# Nanobody design against a TOBE domain protein from Dehalobacterium formicoaceticum

Target, a TOBE domain-containing protein: MGTGKAENVFDAEIISEGDAKFALANGVKISVSTELEGRVKVSIAPEDIILSGGTFISSARNMLKGVVTDLKIGDRSVQVLLDIGIPLVVLITRQSLQDMNIQKGNELYAVFKTMAVKVIKP

Starting nanobody: QVQLVESGGGPVEAGGSLRLSCAASGRTDGRFLIAWFRQAPGKEREFLSVLLWLDGDASIADSVKGRFTMSRDPAKITVYLQMNGLKPEDTAVYYCAAVPLIRLRHVDEPSSYTDWGQGTQVTVSS

Backbone model:
Amino acid sequence: MGTGKAENVFDAEIISEGDAKFALANGVKISVSTELEGRVKVSIAPEDIILSGGTFISSARNMLKGVVTDLKIGDRSVQVLLDIGIPLVVLITRQSLQDMNIQKGNELYAVFKTMAVKVIKP
Amino acid sequence: QVQLVESGGGPVEAGGSLRLSCAASGRTDGRFLIAWFRQAPGKEREFLSVLLWLDGDASIADSVKGRFTMSRDPAKITVYLQMNGLKPEDTAVYYCAAVPLIRLRHVDEPSSYTDWGQGTQVTVSS
């Protein structure tokens, strides 16, 4: 389960480009699936975000490049703070951190599906 | 690390079909890409397909799209390459390879992959 402190909640505006919808949060376009329009809040659970070193073709419609700004290491989990133009928190296991040697300054992609983005009235 | 073992290669007549298997073992949380490559005599390794283990989502290189498909069986911890409409130019050693997502550079470059199988020979006769 996520925690109240480990959340990604952003103010955004819904924009449409053809049939695709995006939530624009401080200049960052996040692909979403919603019937809502106008001003919204978007929420993405840190555990629903996957980190990748590069891009690949997949059904995930969000692959957003960022830089690791901090690591908050807990007992069994690690919060990776990633600057993608907005401050994004990603939750990984301590084992994943050890296996992959994630460090501040690393460039990584945040990968998540449109269905992982909750679009909520303000 | 992931250990990979390919099987299912062999001789096949042109126009035929073959299904390659790649059994994976080792510890993983599913955040790996597993890819198929092939190497024909005198040529460089060619990217064919890649699958994200976590959800089974796959993509196929344009050169074989429509003939080859990639899939997985999570119960057997195995990926497959289904090859249809085989041609003599498909003759090659076929390799599976894996890389943790965090270490991926370019999906179609062999140097991006940290674990490789030994390969299985496919020979397509005319």

The site comprises a target strand (Ile50 to Ser52), the following loop (Gly53 to Ala60) and nearby residues including Asp99, Met100 and Lys113. The nanobody's CDR3 hydrogen-bonds to the backbone around target Gly53, and all three CDRs reach target Phe56.

All structures and effects come from prediction and may not reflect real binding. Numbering is sequential along each chain, without an antibody scheme. Mutations are in the binder, and each variant is compared with the parent sequence, the best design so far.

## 1. Ile102Met

Binder Ile102, in CDR3, packs against target Leu51, Met100, Ile102 and Leu108 and forms a backbone hydrogen bond with Gly53. The modeled change to methionine appears to enhance binding, and it is carried forward.

Met102 keeps the packing except with Leu108, but loses the backbone bond. Binder Arg103 gains a hydrogen bond to the target Asp99 backbone, while binder Asp29 loses one to Ser96. A flexible, unbranched side chain may settle more easily into this hydrophobic patch.

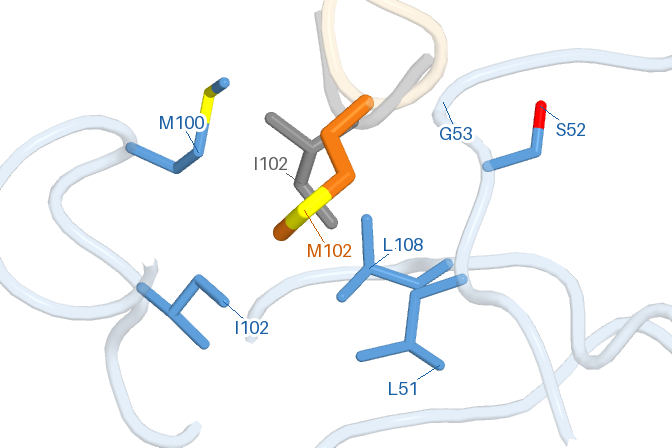
Ile102Met, with the old side chain in gray, the new in orange, and target residues including Leu51, Met100 and Ile102 in blue. Each close-up shows one of several predicted models, with close polar atoms joined by dashes; a bond that most other predictions lack is treated as absent in the text.

## 2. Asp57Thr and Leu101Ile

Binder Asp57, in CDR2, touches target Ser58 and hydrogen-bonds to Ser59. Binder Leu101, in CDR3, packs against target Ser52 and Phe56, with its backbone bonded to Ser52 and Gly53. The pair is computed to weaken binding.

Ile101 preserves leucine's contacts. Thr57 lies against target Ile57 and Ser58, leaving binder Asp55 to bond with Ser59. Losing the aspartate is a plausible cause, but the mutations are not separated.

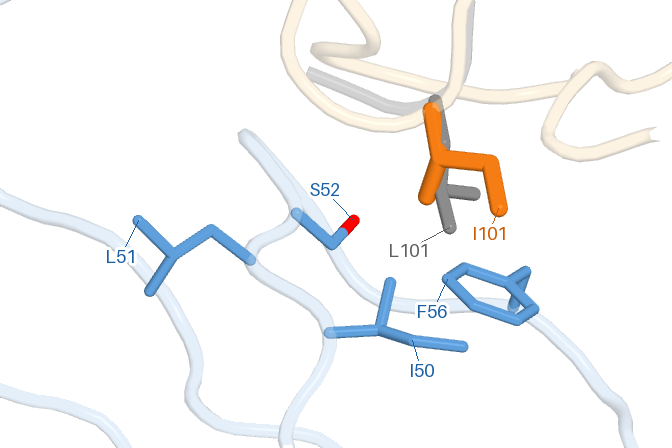
Leu101Ile beside target Ile50, Leu51, Ser52 and Phe56.

## 3. Arg27Tyr

Binder Arg27, in CDR1, only grazes target Asp99. The predicted outcome of placing tyrosine here is essentially no change, so the parent sequence stays.

Tyr27 finds no lasting contact, suggesting that this peripheral position contributes little.

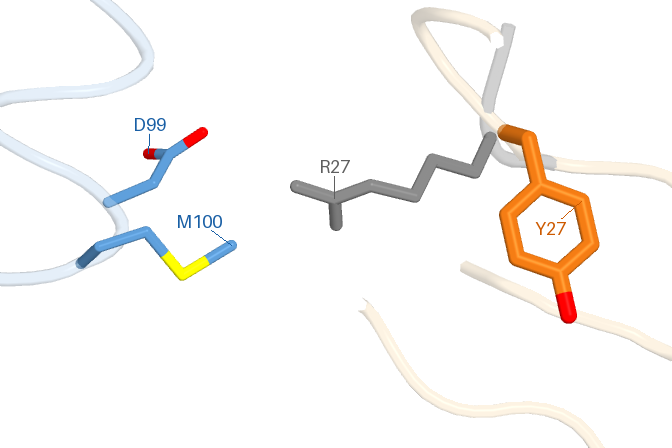
Arg27Tyr with target Asp99 and Met100.

## 4. Leu33Phe

Binder Leu33, in CDR1, lightly brushes target Phe56. Applied to the parent sequence, Leu33Phe strongly disfavors predicted binding.

No reliable pose emerges, so contacts cannot explain the loss. The larger ring may crowd the space that receives Phe56.

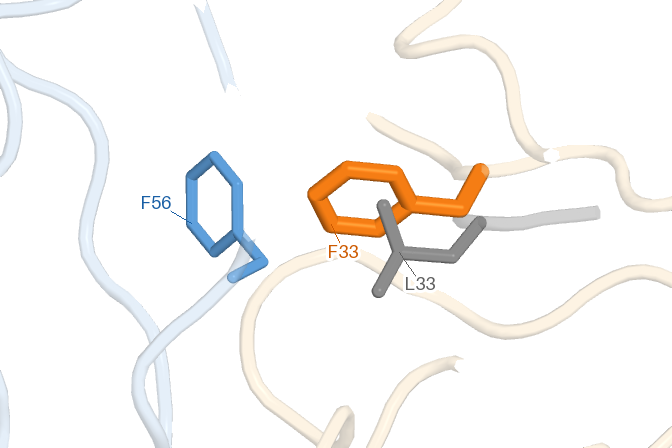
Leu33Phe with target Phe56.

## 5. Leu101Val

Valine shortens binder Leu101, which rests on target Ser52 and Phe56. The nanobody is expected to bind about as well as before, and the mutation is not kept.

Val101 retains the backbone bonds but no longer reaches Phe56. Binder Asp57 loses its bonds to target Ser59, while binder Asp55 gains a salt bridge to Arg61. These changes may offset one another, and the backbone at 101 may matter more than side-chain reach.

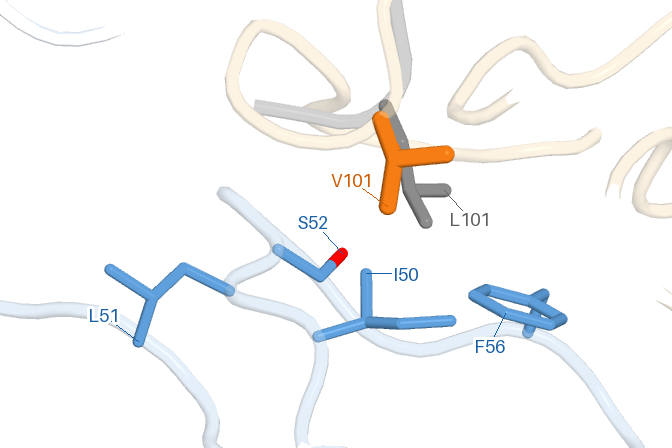
Leu101Val beside target Ile50, Leu51, Ser52 and Phe56.

## 6. Asp57Tyr and Pro100Ile

Binder Asp57 hydrogen-bonds to target Ser59, and binder Pro100, in CDR3, rests on target Met100. This variant's predicted binding is judged worse than that of the parent sequence.

The nanobody adopts a different pose, with Tyr57 against target Leu97 and Ile102 and binder Ile100 making no stable contact. Losing either the aspartate's bonds or the proline's rigidity could be responsible.

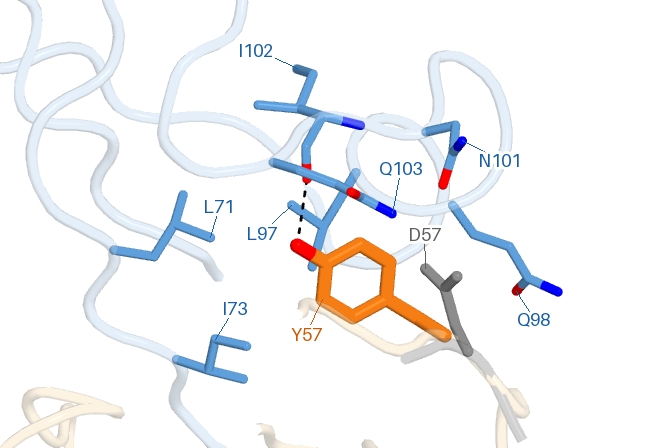
Asp57Tyr, with the old binder overlaid on the new pose, near target Leu97, Gln98 and Ile102.

## 7. Leu104Ser

Binder Leu104, in CDR3, packs against target Gly54 and Phe56 and shares a backbone hydrogen bond with Gly54. Serine here appears to impair binding in the model.

Ser104 keeps that bond and adds others to target Ser52 and Gly54, but the packing disappears. Binder Asp57 also trades target Ser59 for Ser58 and Arg61. The new polar contacts apparently cannot replace hydrophobic cover on Phe56.

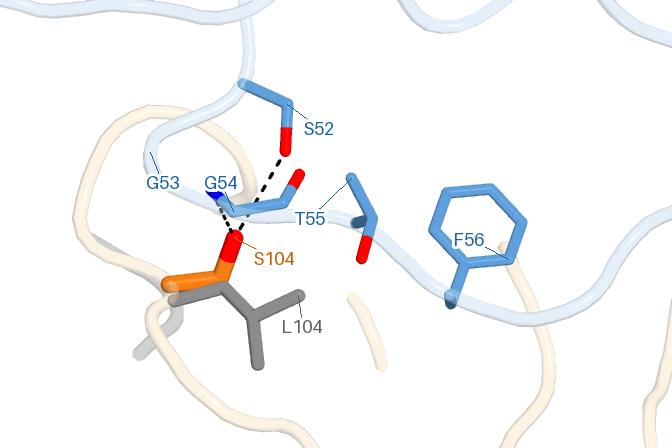
Leu104Ser with target Ser52 through Phe56.

## 8. Leu104Tyr

Tyrosine puts an aromatic ring where binder Leu104 meets target Gly54 and Phe56. The computed result is much weaker binding.

The prediction yields no trustworthy pose. One possibility is that the rigid ring cannot fit while CDR3 stays paired with the target backbone.

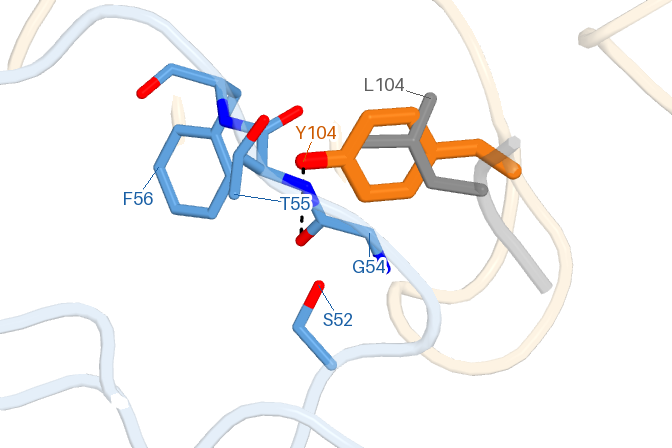
Leu104Tyr with target Ser52, Gly54, Thr55 and Phe56.

## 9. Arg103Tyr

Binder Arg103, in CDR3, hydrogen-bonds to the target Asp99 backbone and lies against Met100. For predicted engagement of the target, Arg103Tyr is a loss.

Tyr103 still bonds to Asp99 but gives up the Met100 packing, and binder Asp57 again moves from target Ser59 to Arg61. Arginine's long, flexible chain and positive charge probably suit this spot beside an acidic residue.

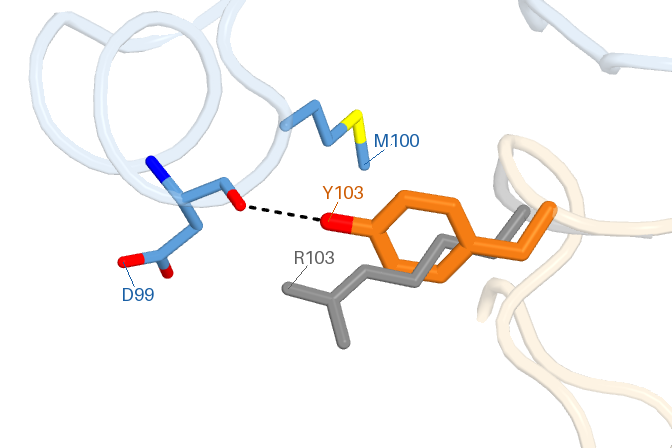
Arg103Tyr with target Asp99 and Met100.

## 10. Asp55Tyr and Ser59Gln

In CDR2, binder Asp55 forms a salt bridge with target Lys113, and binder Ser59 touches target Ile57. Together the mutations favor predicted binding, and both join Met102 in the parent sequence.

Tyr55 exchanges the salt bridge for packing against target Ile50 and Lys113, Gln59 stays on Ile57, and binder Leu101 now reaches Ile50. Broader nonpolar contact may outweigh an exposed charge pair, though neither mutation can be credited alone.

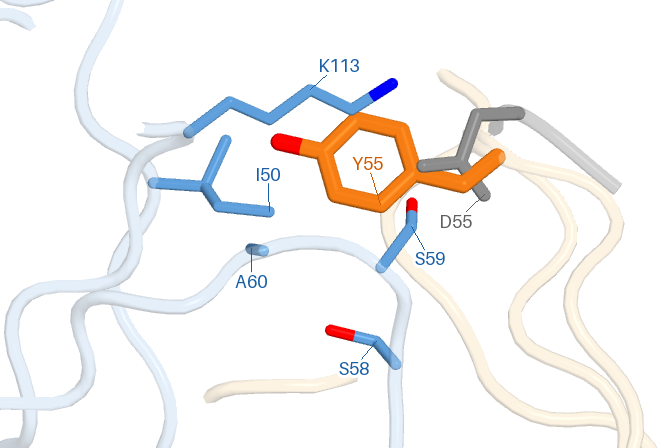
Asp55Tyr among target Ile50, Ser58, Ser59, Ala60 and Lys113.

## 11. Leu104Tyr with the revised CDR2

Binder Leu104 still sits on target Gly54 and Phe56 in the new parent sequence. With tyrosine in its place, the nanobody is predicted to bind far worse.

This time there is a pose to inspect. Tyr104 packs along target Gly54 to Phe56 and bonds to the Thr55 backbone, but the backbone bond to Gly54 is gone. Binder Leu101 and Arg103 lose their bonds to target Ser52 and Asp99, and binder Val107 leaves Phe56. The ring seems to displace much of CDR3.

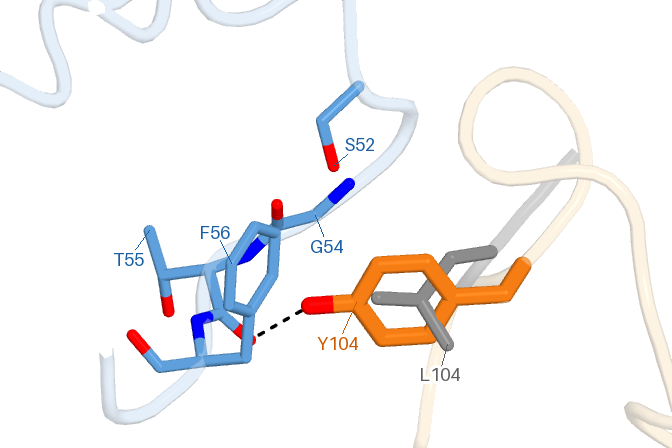
Leu104Tyr beside target Ser52, Gly54, Thr55 and Phe56.

## 12. Asp57Tyr

Binder Asp57 lies against target Ser58 and Ser59, bonding to the side chain and backbone of Ser59. With Asp57Tyr alone, modeled binding is judged worse.

Tyr57 keeps only the Ser58 contact. As with threonine earlier, the bonds to Ser59 vanish, suggesting that a compact carboxylate best matches this polar stretch.

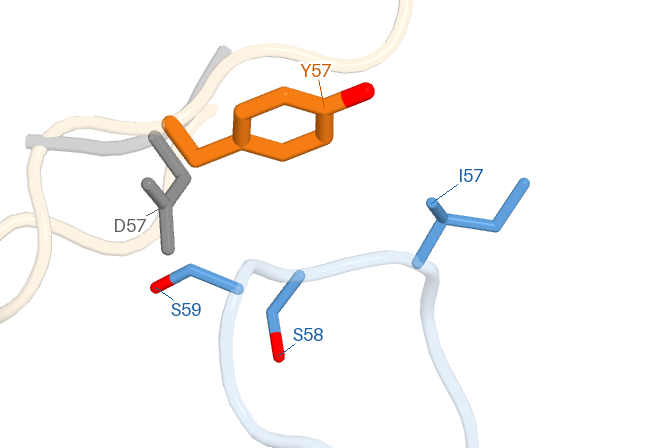
Asp57Tyr with target Ile57, Ser58 and Ser59.

## 13. Leu52Ser

Binder Leu52, in CDR2, packs against target Phe56. Serine at this position appears to enhance modeled binding and is carried forward.

Binder Ser52 still touches Phe56, which now also contacts binder Leu33 and Tyr55. Tyr55 additionally reaches target Ser58, while binder Leu101 leaves Ile50. The smaller side chain probably lets its neighbors close around the target's ring.

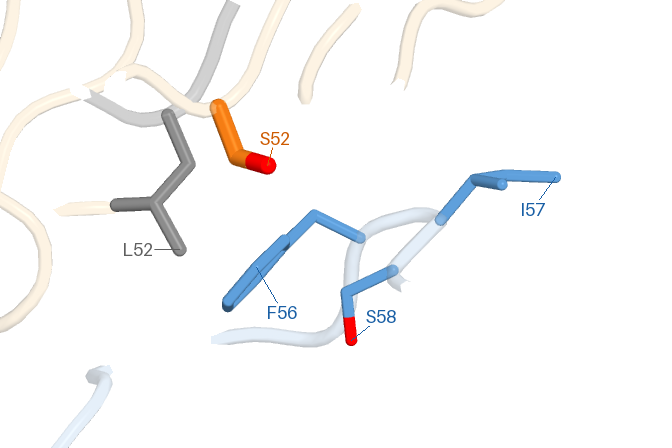
Leu52Ser with target Phe56, Ile57 and Ser58.

## 14. Arg103Asn and Leu104Phe

Binder Arg103 engages target Asp99 and Met100, while binder Leu104 covers Gly54 and Phe56. The double mutation is computed to bind much more weakly.

Asn103 scarcely reaches the target. Phe104 packs along target Gly54 to Phe56 without the backbone bond, and binder Leu101 and Val107 lose their packing on Ser52 and Phe56, respectively. This resembles Tyr104, although both mutations may contribute.

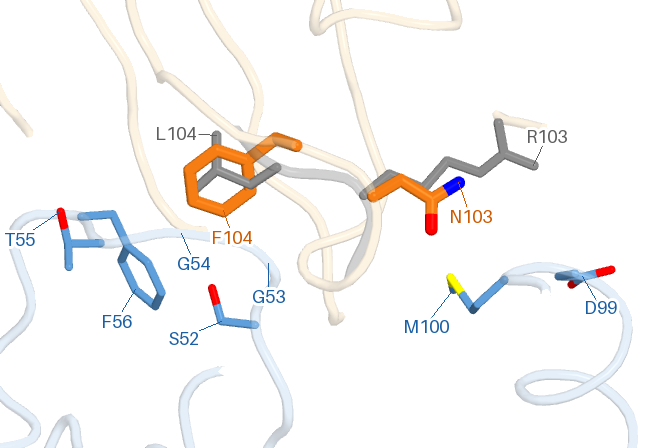
Arg103Asn and Leu104Phe with target Ser52 through Phe56, Asp99 and Met100.

## 15. Leu104Gln

Glutamine offers a polar side chain of similar size to binder Leu104, which contacts target Gly54 and Phe56. The expected outcome is a loss of binding strength.

Gln104 preserves the backbone pairing and adds hydrogen bonds to target Ser52, Gly54 and Thr55, but loses Phe56. As with serine, the missing hydrophobic contact is the likely cost.

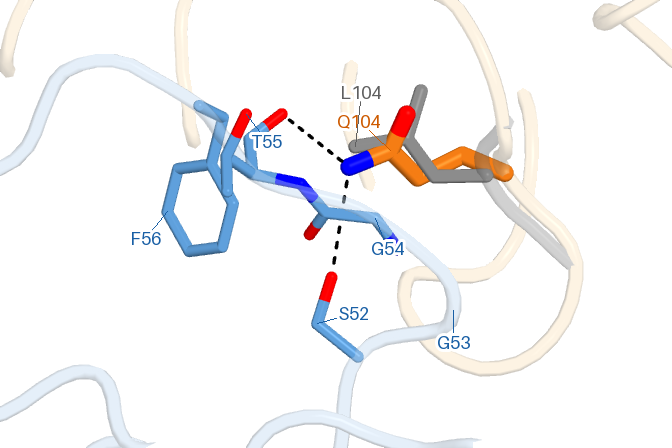
Leu104Gln with target Ser52 through Phe56.

## 16. Leu101Tyr

Binder Leu101 packs against target Ser52 and Phe56, with backbone bonds to Ser52 and Gly53. Applied to the parent sequence, tyrosine disfavors predicted binding.

Tyr101 keeps all of these and adds target Ile50, so the contacts do not explain the decline.

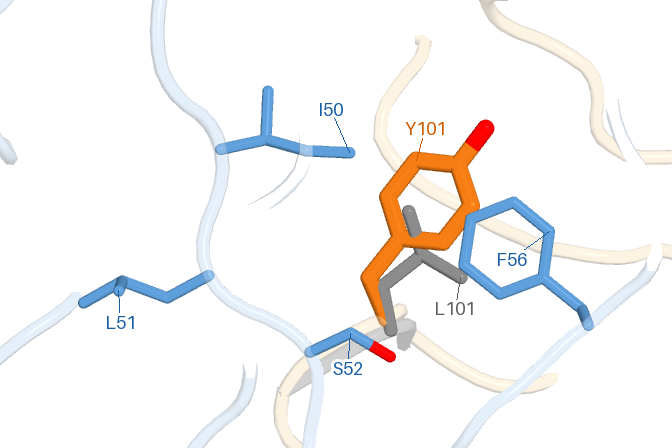
Leu101Tyr beside target Ile50, Leu51, Ser52 and Phe56.

## The resulting design

The best design carries Leu52Ser, Asp55Tyr, Ser59Gln and Ile102Met. It is predicted to bind far better than the starting nanobody, with a confidently modeled interface.

Final nanobody: QVQLVESGGGPVEAGGSLRLSCAASGRTDGRFLIAWFRQAPGKEREFLSVLSWLYGDAQIADSVKGRFTMSRDPAKITVYLQMNGLKPEDTAVYYCAAVPLMRLRHVDEPSSYTDWGQGTQVTVSS

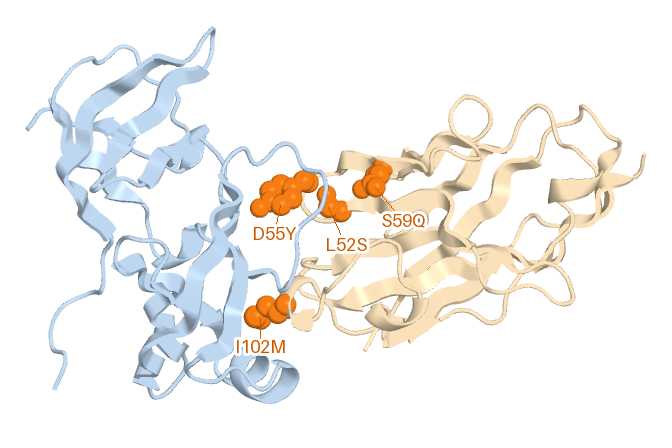
The final complex, with the target in pale blue, the binder in pale orange and the mutated side chains as orange spheres.

## What this target wants

The predictions favor a CDR3 whose backbone pairs with target Ser52, Gly53 and Gly54 through binder positions 101 and 104. Position 104 does best with leucine, which covers Phe56 while preserving that pairing. Position 101 suits leucine and tolerates valine. Methionine at 102 fits the patch of target Leu51, Met100 and Ile102, and arginine at 103 reaches Asp99 and Met100.

In CDR2, they favor a small residue at 52 beside target Phe56 and aspartate at 57 for hydrogen bonds to target Ser59. Tyr55, supported only in combination with Gln59, ends up spanning target Phe56, Ser58, Ala60, Val111 and Lys113.

They argue against the aromatic replacements tried at binder positions 33, 57, 101, 103 and 104, most strongly at 33 and 104, and against polar side chains at 104 even when these add hydrogen bonds.